# Sequential Point Mutations in a Nanobody Against a DUF2750 Domain-Containing Protein from Reinekea

The target was a DUF2750 domain-containing protein from Reinekea, and the binder was a nanobody.

Target sequence: MSNPNPYQHLEQLDSQERYEYLVETALEQQEIWILSDNKGFVLLNSEDGDCLPIWPHKECAQQWVHGDWKACEPQSIDLNAWQTRWVPGLTEDQVVVAVFPNRQEEAIVVNPSDIDDDLSNAMSF

Starting nanobody sequence: EVQLVESGGGLVQTGDSLRLSCAASGSSGIIFLMAWFRQAPGKQRELVARVSYSGSTDYADFAKVRFTISRDTAKQTVYLQMSSLRPEDTAVYYCAVKLFLKPYWGQGTQVTVSS

In silico complex, binder last:
Amino acid sequence: MSNPNPYQHLEQLDSQERYEYLVETALEQQEIWILSDNKGFVLLNSEDGDCLPIWPHKECAQQWVHGDWKACEPQSIDLNAWQTRWVPGLTEDQVVVAVFPNRQEEAIVVNPSDIDDDLSNAMSF
Amino acid sequence: EVQLVESGGGLVQTGDSLRLSCAASGSSGIIFLMAWFRQAPGKQRELVARVSYSGSTDYADFAKVRFTISRDTAKQTVYLQMSSLRPEDTAVYYCAVKLFLKPYWGQGTQVTVSS
């Protein structure tokens, strides 16, 4: 049995480093993680609009399964589905993306298409 | 700050082999991508090969048969094994790494292949 959260050390990264880590990890693993329940995927509502939180690993998303979100579970989205279906849909619905929020609920928030640009450039020098 | 130290370059004859090494130090994170580039006189810098943390490799067409990239993650070192060297392989070879989407470059090591 492995450590319950083998990624606990990532909490020491700042929001920019967590964003960049997510982009690199998504390319390596070919997937991104969200939270969902029996009615659909979880969005954060704010004064600035609806926001989809995303994580690089199942275990990172799992840390949020408590309180108001105790009925949720991590769900993977393969990177092809992310780029071809989710990004266009989120863009049409004016949903922004909160990338790898930490325990203080800090995260870089971007348009879905900004992530696609960085995915395209991550393997280039 | 990441620092890169290349070694293994030199003057060799057509048909010889060389192994380039590049050690990365000062990294505080997992190095996502390691690569070799080269730049011949009067030409643009070009990718030779790259290798990801998981071990996936990608090679330029000219390198696919004669060159092999590998990495030692524990030593944070990338290697380029070059075989059947030709005069057109003469170039400065640069080590490059990518960490947190930011590129870092070595100073380069000269490889000269005489006829």
């Amino acid at each position: 049995m492995s450590n319950p959260n083998p990624y606990q050390h990532l909490e020491q990264l700042d929001s920019q480093e967590r964003y960049e880590y997510l982009v690199e990890t998504a390319l390596e693993q070919q997937e991104i993680w969200i939270l969902s329940d029996n009615k659909g995927f979880v969005l954060l509502n704010s004064e600035d609009g609806d926001c989809l939180p995303i994580w690089p690993h199942k275990e990172c998303a799992q840390q949020w399964v408590h309180g108001d979100w105790k009925a949720c579970e991590p769900q993977s989205i393969d990177l092809n589905a992310w780029q071809t279906r989710w990004v266009p849909g989120l863009t049409e619905d004016q949903v922004v993306v909160a990338v790898f929020p930490n325990r203080q609920e800090e995260a870089i928030v971007v348009n879905p298409s900004d992530i696609d640009d960085d995915l395209s450039n991550a393997m280039s020098f | 700050e990441v620092q890169l130290v290349e070694s293994g370059g030199g003057l060799v004859q057509t048909g010889d082999s060389l192994r380039l090494s590049c050690a990365a130090s000062g990294s505080s994170g997992i190095i996502f991508l390691m690569a070799w580039f080269r730049q011949a006189p009067g030409k643009q810098r070009e990718l030779v090969a790259r290798v990801s943390y998981s071990g996936s490799t990608d090679y330029a067409d000219f390198a696919k048969v004669r060159f092999t990239i590998s990495r030692d993650t524990a030593k944070q070192t990338v290697y380029l094994q070059m075989s059947s060297l030709r005069p057109e392989d003469t170039a400065v070879y640069y080590c490059a790494v990518k960490l947190f989407l930011k590129p870092y470059w070595g100073q380069g090591t000269q490889v000269t292949v005489s006829s």

Structures and outcomes alike were computed by a model that scores interfaces; none of the binding described here was measured.

## 1. L33V

Leu33 of the binder sits in CDR1. In the starting design, the first incumbent, it packed against the target's Met123 and Phe125. The mutation shortened this side chain while keeping it hydrophobic.

Binding affinity following L33V was predicted to be lower, and the incumbent stayed as it was. The model did not settle on a placement for Val33, so its contacts cannot be read. A plausible reason is that valine is too small to fill the space leucine occupied beside Met123 and Phe125.

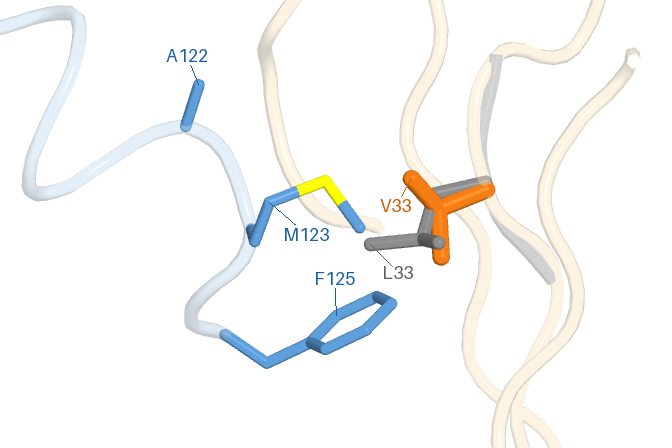
Close-up of L33V, the variant laid onto the earlier design's pose, with the old side chain in gray, the new one in orange and target residues Ala122, Met123 and Phe125 in blue. The close-ups each come from a single predicted structure, whose polar contacts are dashed; a bond that most other predictions lack is treated as absent in the text.

## 2. K98V

Lys98 lies in CDR3. In the incumbent its side chain hydrogen-bonded to the backbone of the target's Asn121, Ala122 and Ser124, and it also packed against Ala122 and Phe125. Valine replaced this long, charged side chain with a short, hydrophobic one.

The effect of K98V on binding was predicted to be negative, and the mutation was not carried forward. Val98 had no reliably modelled position. Valine's side chain cannot form hydrogen bonds, which probably left the target's backbone groups without their partner.

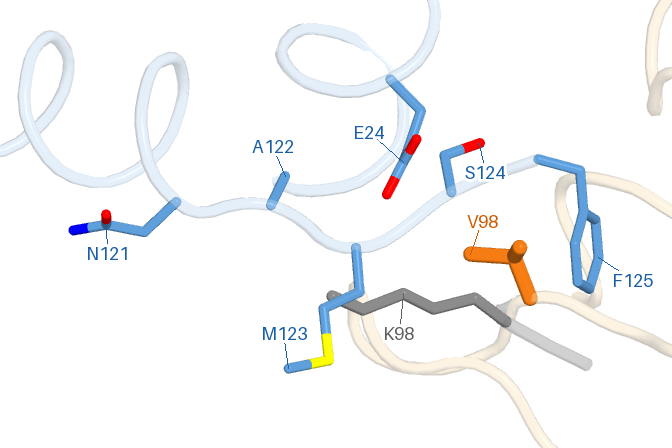
Close-up of K98V, with target residues Glu24, Asn121, Ala122, Met123, Ser124 and Phe125 drawn.

## 3. F32R

Phe32, in CDR1, packed against the target's Glu24, Leu27 and Met123 in the incumbent. The mutation exchanged its aromatic ring for a long, positively charged side chain, with an acidic target residue, Glu24, close by.

F32R was called worse by the model, and the incumbent was retained. The pose of Arg32 was uncertain, so there is no sign that it paired with Glu24. One likely cost is that a charged group suits the hydrophobic surface of Leu27 and Met123 poorly.

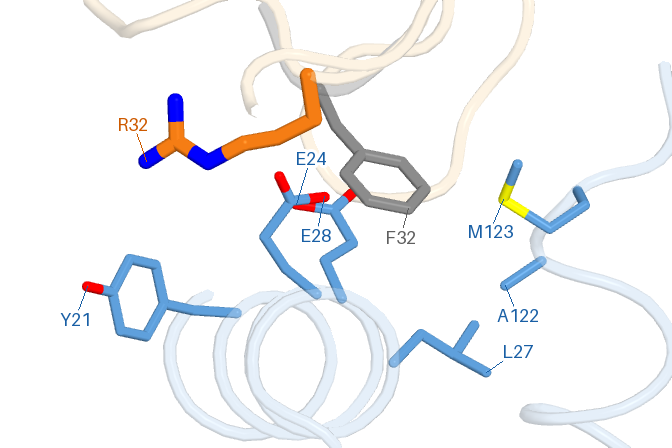
Close-up of F32R, the variant laid onto the earlier design's pose, with target residues Tyr21, Glu24, Leu27, Glu28, Ala122 and Met123 drawn.

## 4. F32Y

The same CDR1 position was tested with a much gentler mutation. Phe32 still packed against the target's Glu24, Leu27 and Met123, and tyrosine kept the aromatic ring while adding a hydroxyl group.

Should the binder carry F32Y, its affinity for the target was expected to fall. The mutation was dropped. Tyr32 was not placed with confidence, so the model offers no clear view of the hydroxyl's surroundings. The added polarity may have been unwelcome at a position that packs partly against hydrophobic side chains.

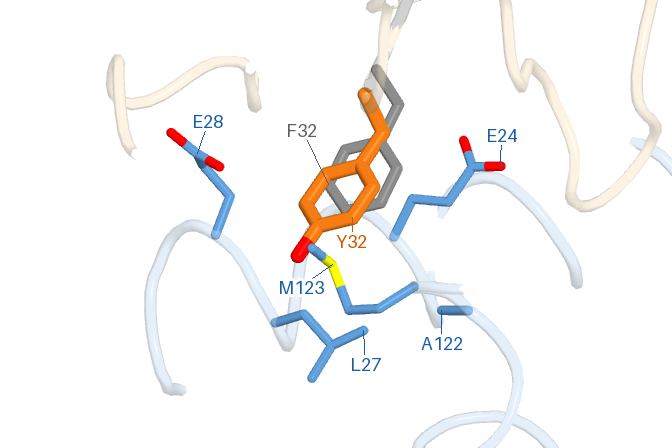
Close-up of F32Y, with target residues Glu24, Leu27, Glu28, Ala122 and Met123 drawn.

## 5. D58Y

Asp58 belongs to CDR2 and made no lasting contact with the target in the incumbent. The mutation replaced a small acidic side chain with a large aromatic one.

Binding affinity following D58Y was predicted to be essentially unchanged, and the incumbent was kept. Tyr58 made no lasting contact either. Elsewhere in CDR2, the hydrogen bond from the binder's Arg50 to the backbone of the target's Met123 was lost in the model, yet the overall prediction barely moved. The contacts do not explain why that loss carried no visible penalty.

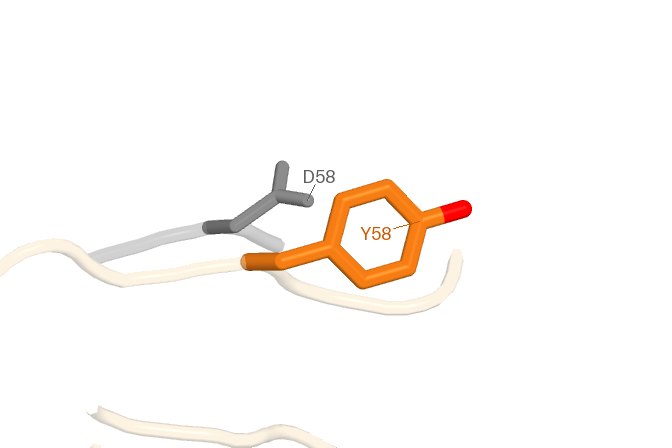
Close-up of D58Y, with no target residue close enough to be drawn.

## 6. L33F

This variant returned to Leu33 in CDR1, which packed against the target's Met123 and Phe125. Where valine had made the side chain smaller, phenylalanine made it larger and aromatic.

The effect of L33F on binding was predicted to be negative, so leucine stayed in the incumbent. The model gave no dependable placement for Phe33. The bulkier ring may not have fitted the space available to leucine. Together with L33V, the result suggests that hydrophobic character alone was not enough here.

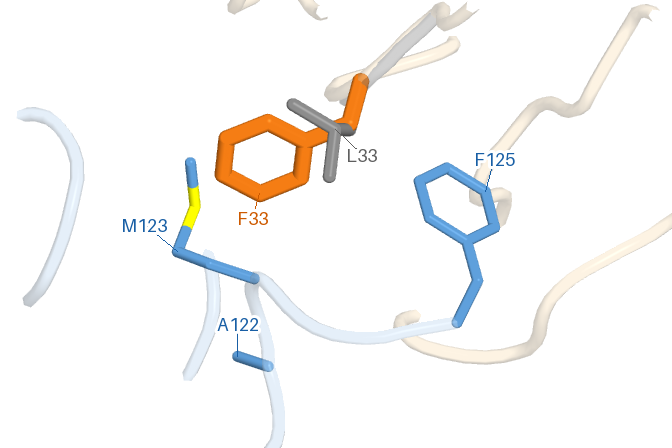
Close-up of L33F, the variant laid onto the earlier design's pose, with target residues Ala122, Met123 and Phe125 drawn.

## 7. S52N

Ser52, in CDR2, came only marginally into contact with the target's Glu28. The mutation substituted asparagine, which is also polar and uncharged but larger.

S52N was called worse in the prediction, and the incumbent was unchanged. Asn52 was not confidently positioned, so it is unknown whether it reached Glu28. Its extra size may have disturbed a tightly packed part of the loop, though the contacts neither confirm nor exclude this.

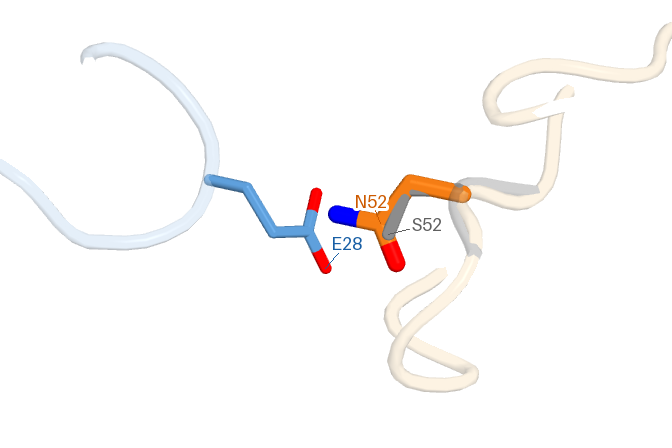
Close-up of S52N, the variant laid onto the earlier design's pose, with target residue Glu28 drawn.

## 8. K98E

Lys98 in CDR3 was tested again. Its side chain hydrogen-bonded to the backbone of the target's Asn121, Ala122 and Ser124, and packed against Ala122 and Phe125. Glutamate reversed the charge while remaining polar and fairly long.

Should the binder carry K98E, its affinity for the target was expected to fall, and lysine was retained. The model could not place Glu98 reliably. The loss of positive charge is a likely contributor, since the target's nearby Glu20 and Glu24 would favor a basic side chain over an acidic one.

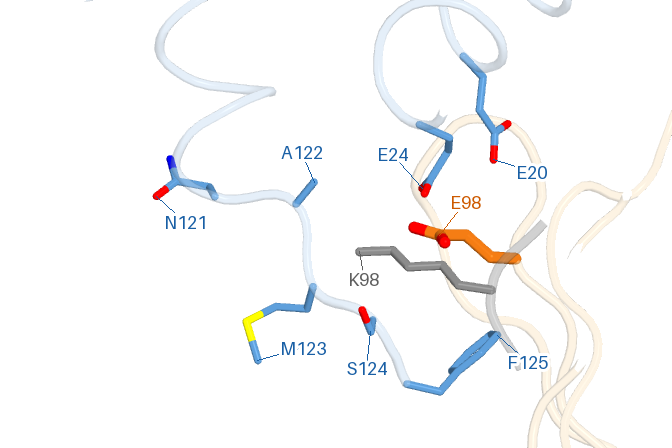
Close-up of K98E, with target residues Glu20, Glu24, Asn121, Ala122, Met123, Ser124 and Phe125 drawn.

## 9. A96G

Ala96, in CDR3, packed its small side chain against the target's Phe125. The mutation to glycine removed that side chain altogether.

Binding affinity following A96G was predicted to be lower, and the incumbent stood. Gly96 had no confident pose in the model. Losing the methyl group would remove a hydrophobic contact with the Phe125 ring, which is a reasonable explanation for the decline.

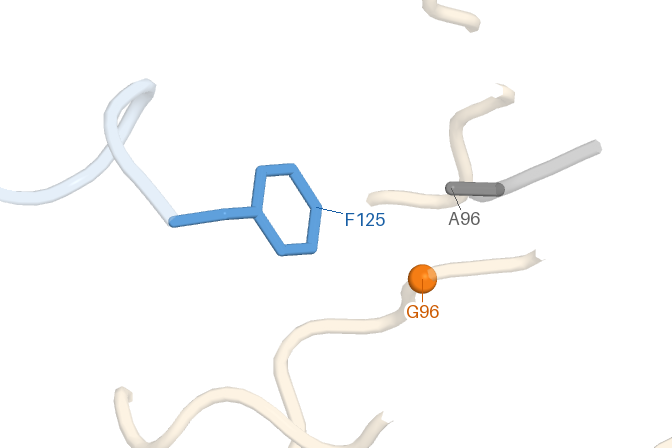
Close-up of A96G, with target residue Phe125 drawn.

## 10. Y53S

Tyr53, in CDR2, made only slight contact with the target's Glu28. The mutation exchanged its large aromatic side chain for the small, polar one of serine.

The effect of Y53S on binding was predicted to be positive, and the variant became the new incumbent. The side chain of Ser53 formed a hydrogen bond with Glu28, and the binder's Phe32 now packed against Glu28 as well. The improvement probably reflects a small polar group meeting an acidic residue more effectively than the bulky tyrosine had.

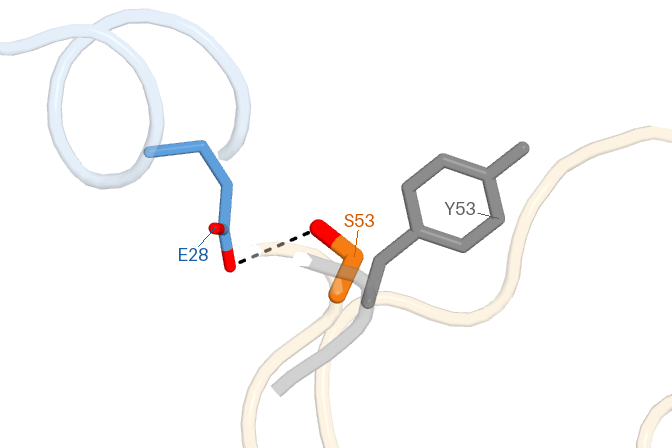
Close-up of Y53S, with target residue Glu28 drawn.

## 11. S53D

The next mutation addressed the newly introduced Ser53, whose side chain hydrogen-bonded to the target's Glu28. Aspartate is only a little larger than serine but carries a negative charge.

S53D was called no different from the incumbent in the prediction, so serine was kept. Asp53 retained no more than a glancing contact with Glu28. Repulsion between two acidic side chains would account for the lost hydrogen bond, but the contacts do not show what offset it.

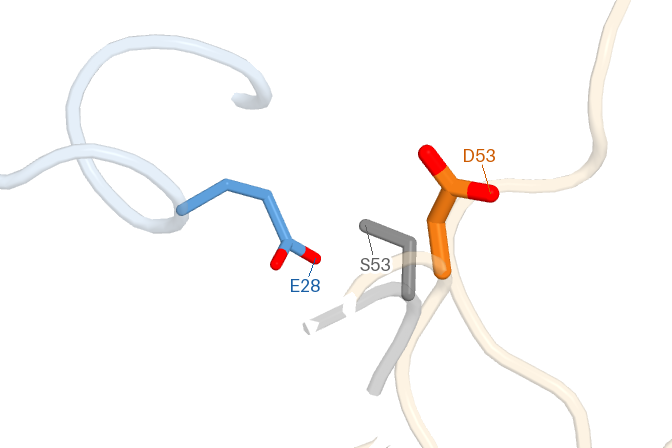
Close-up of S53D, with target residue Glu28 drawn.

## 12. F32Y in the Ser53 background

F32Y was tried again, now in the incumbent carrying Ser53. There Phe32 packed against the target's Glu24, Leu27, Glu28, Ala122 and Met123, a broader set of neighbors than in the starting design.

Should the binder carry F32Y in this background, its affinity for the target was expected to fall far. The mutation was rejected. Tyr32 again lacked a trustworthy placement. The hydroxyl may have been costly because the unmodified ring was now more extensively packed.

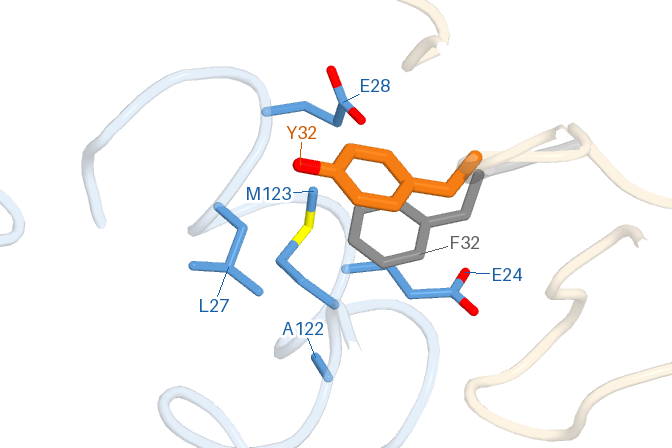
Close-up of F32Y, the variant laid onto the earlier design's pose, with target residues Glu24, Leu27, Glu28, Ala122 and Met123 drawn.

## 13. G29L

Gly29, in CDR1, had no lasting contact with the target. The mutation gave this position a sizeable hydrophobic side chain.

Binding affinity following G29L was predicted to be higher, and the variant became the incumbent, now carrying both Y53S and G29L. Leu29 made light contact with the target's His9, Leu10 and Leu13, while the binder's Phe100 gained packing against Glu17. A hydrophobic side chain near Leu10 and Leu13 offers a sensible reason for the gain, although the direct contacts were modest.

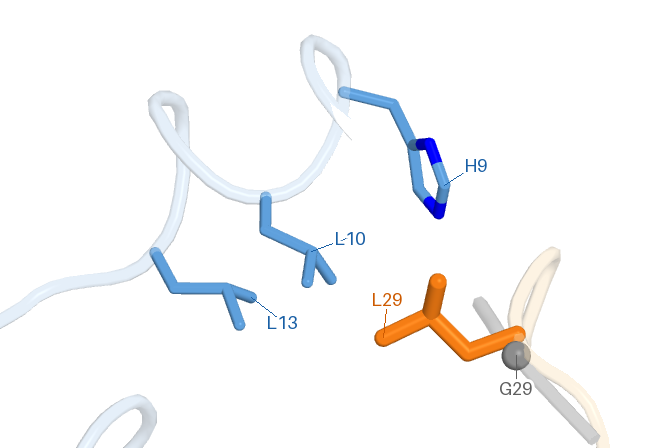
Close-up of G29L, with target residues His9, Leu10 and Leu13 drawn.

## 14. F100L

Phe100 lies in CDR3. In the incumbent it packed against the target's Leu13, Glu17 and Glu20, and its backbone hydrogen-bonded to Glu24. Leucine replaced the aromatic ring with a smaller, more flexible hydrophobic side chain.

The effect of F100L on binding was predicted to be strongly positive, and the variant became the incumbent. Leu100 kept its packing against Glu17 and Glu20 and the backbone hydrogen bond to Glu24. It gave up Leu13 and gained Tyr21. The smaller side chain probably fitted this surface better than the ring.

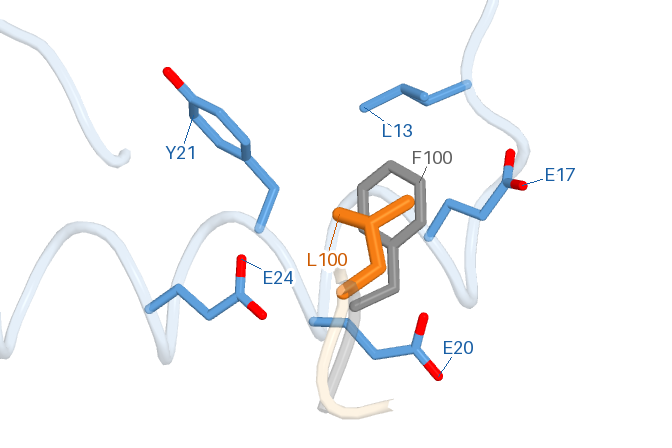
Close-up of F100L, with target residues Leu13, Glu17, Glu20, Tyr21 and Glu24 drawn.

## 15. L33H

With Leu100 in place, Leu33 was examined once more. It still packed against the target's Met123 and Phe125. Histidine brought a polar ring to this CDR1 position.

L33H was called far worse by the model, and the incumbent remained. His33 had no well-defined pose. Polarity is the likely problem, because the neighboring Met123 and Phe125 side chains are hydrophobic.

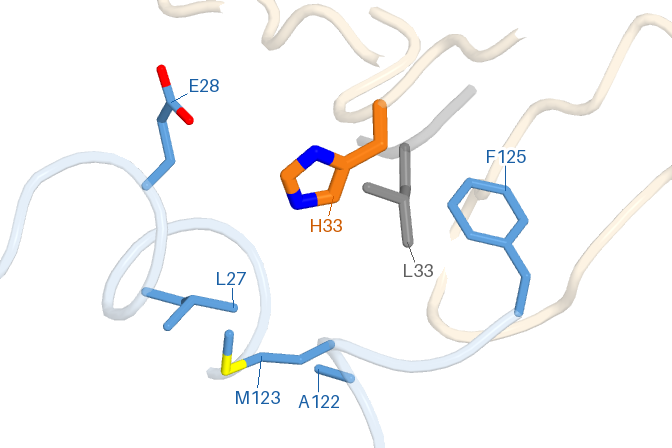
Close-up of L33H, with target residues Leu27, Glu28, Ala122, Met123 and Phe125 drawn.

## 16. L33M

The same leucine, packed against the target's Met123 and Phe125, was then replaced by methionine, which is hydrophobic but longer and more flexible.

Should the binder carry L33M, its affinity for the target was expected to fall, and leucine was kept. Met33 was placed confidently and packed against the same two residues, so the contact list does not explain the decline. Methionine's greater flexibility may have made the same packing costlier to hold.

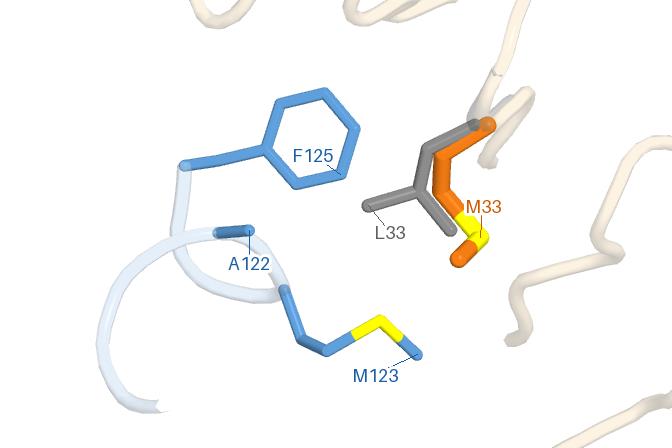
Close-up of L33M, with target residues Ala122, Met123 and Phe125 drawn.

## 17. K98L

Lys98 in the incumbent still used its side chain to hydrogen-bond to the backbone of the target's Asn121, Ala122 and Ser124, while packing against Ala122 and Phe125. Leucine preserved some bulk but removed the charge and the hydrogen-bonding group.

Binding affinity following K98L was predicted to be much lower, and the mutation was discarded. Leu98 packed only against Phe125. Other binder contacts disappeared too: Phe32 with Ala122, Arg50 with Met123, and Trp105 with Phe125. The lost hydrogen bonds are the most direct explanation.

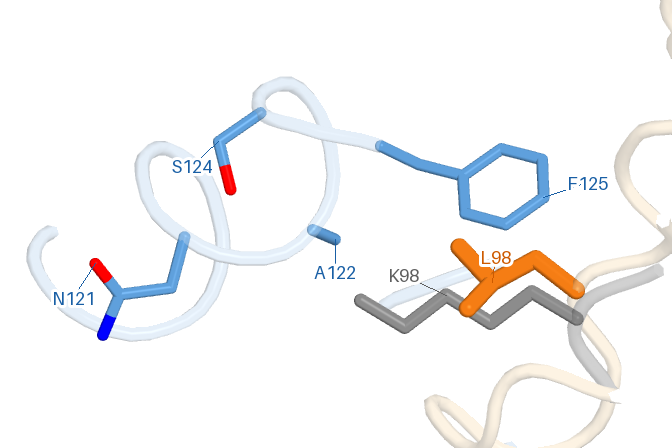
Close-up of K98L, with target residues Asn121, Ala122, Ser124 and Phe125 drawn.

## 18. L100I

Leu100, in CDR3, packed against the target's Glu17, Glu20 and Tyr21, with a backbone hydrogen bond to Glu24. Isoleucine has the same number of carbon atoms but branches closer to the backbone.

The effect of L100I on binding was predicted to be strongly negative, and the incumbent kept leucine. Ile100 retained the backbone hydrogen bond and the packing against Glu17 and Tyr21, but lost Glu20. The altered side-chain shape probably suited this surface less well.

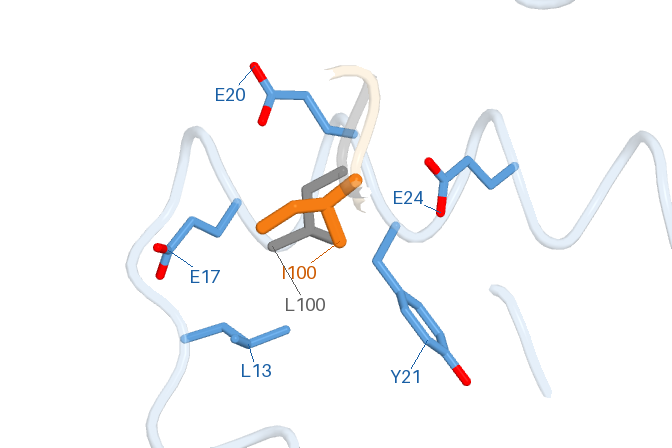
Close-up of L100I, with target residues Leu13, Glu17, Glu20, Tyr21 and Glu24 drawn.

## 19. F32Y in the Leu100 background

F32Y was tested in the incumbent carrying Y53S, G29L and F100L. Phe32 there packed against the target's Glu24, Leu27, Ala122 and Met123.

F32Y was called far worse in the prediction, and phenylalanine was retained. This time Tyr32 was confidently placed and packed against the same four residues, so the contacts alone do not account for the drop. The cost of burying an extra hydroxyl group remains a possible reason.

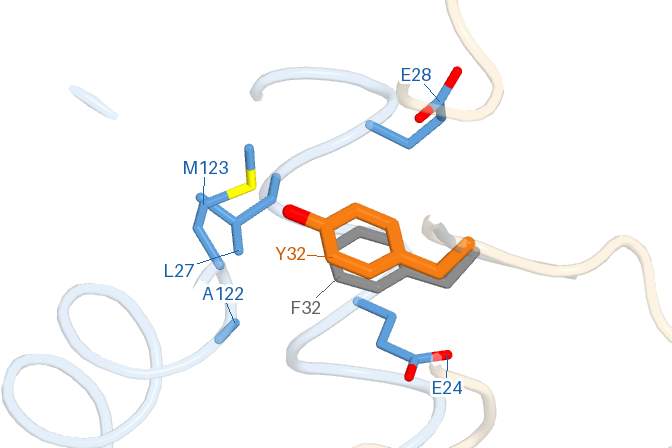
Close-up of F32Y, with target residues Glu24, Leu27, Glu28, Ala122 and Met123 drawn.

## Overall best design

The best design overall was the last incumbent, which combined Y53S, G29L and F100L. It was predicted to bind far better than the starting design, through a confidently modelled interface.

Final nanobody sequence: EVQLVESGGGLVQTGDSLRLSCAASGSSLIIFLMAWFRQAPGKQRELVARVSSSGSTDYADFAKVRFTISRDTAKQTVYLQMSSLRPEDTAVYYCAVKLLLKPYWGQGTQVTVSS

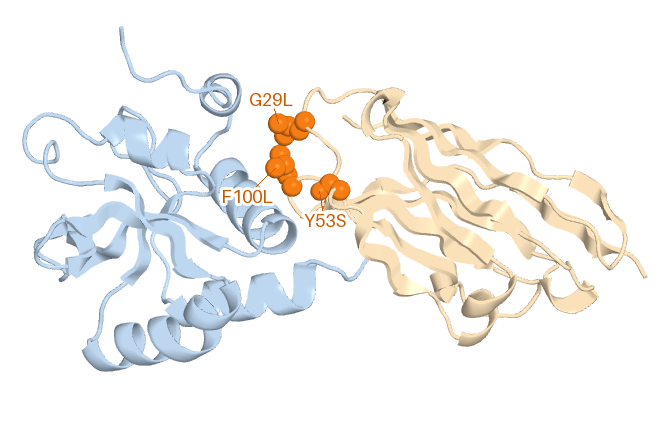
The whole final complex, with the target in pale blue, the binder in pale orange and the side chains that differ from the start shown as orange spheres.

## What this target wants from a binder

The predictions favor a binder that embraces the target's final residues, Asn121 to Phe125, while also covering the helical surface around Glu17 to Glu28. At position 32 they favor phenylalanine: arginine and, in three backgrounds, tyrosine were all predicted to weaken binding. At position 33 they favor leucine over smaller, larger, polar or more flexible replacements. Keeping the same contacts was not sufficient at either position.

Position 98 calls for lysine, whose side chain combines hydrogen bonds to the target's backbone with packing; hydrophobic and acidic replacements both fared worse. Alanine at position 96 is preferable to glycine beside Phe125. At position 100, a leucine is favored over both phenylalanine and isoleucine, which points to shape as well as hydrophobicity.

Around Glu28, a small polar residue at position 53 appears better than tyrosine. Aspartate there was predicted to be equivalent to serine, so avoiding acid at that position is not a firm rule. Asparagine at position 52 is best avoided. Leucine at position 29 looks useful near Leu10 and Leu13, but its light contacts leave the cause of the gain uncertain. Tyrosine at position 58 offered no predicted advantage.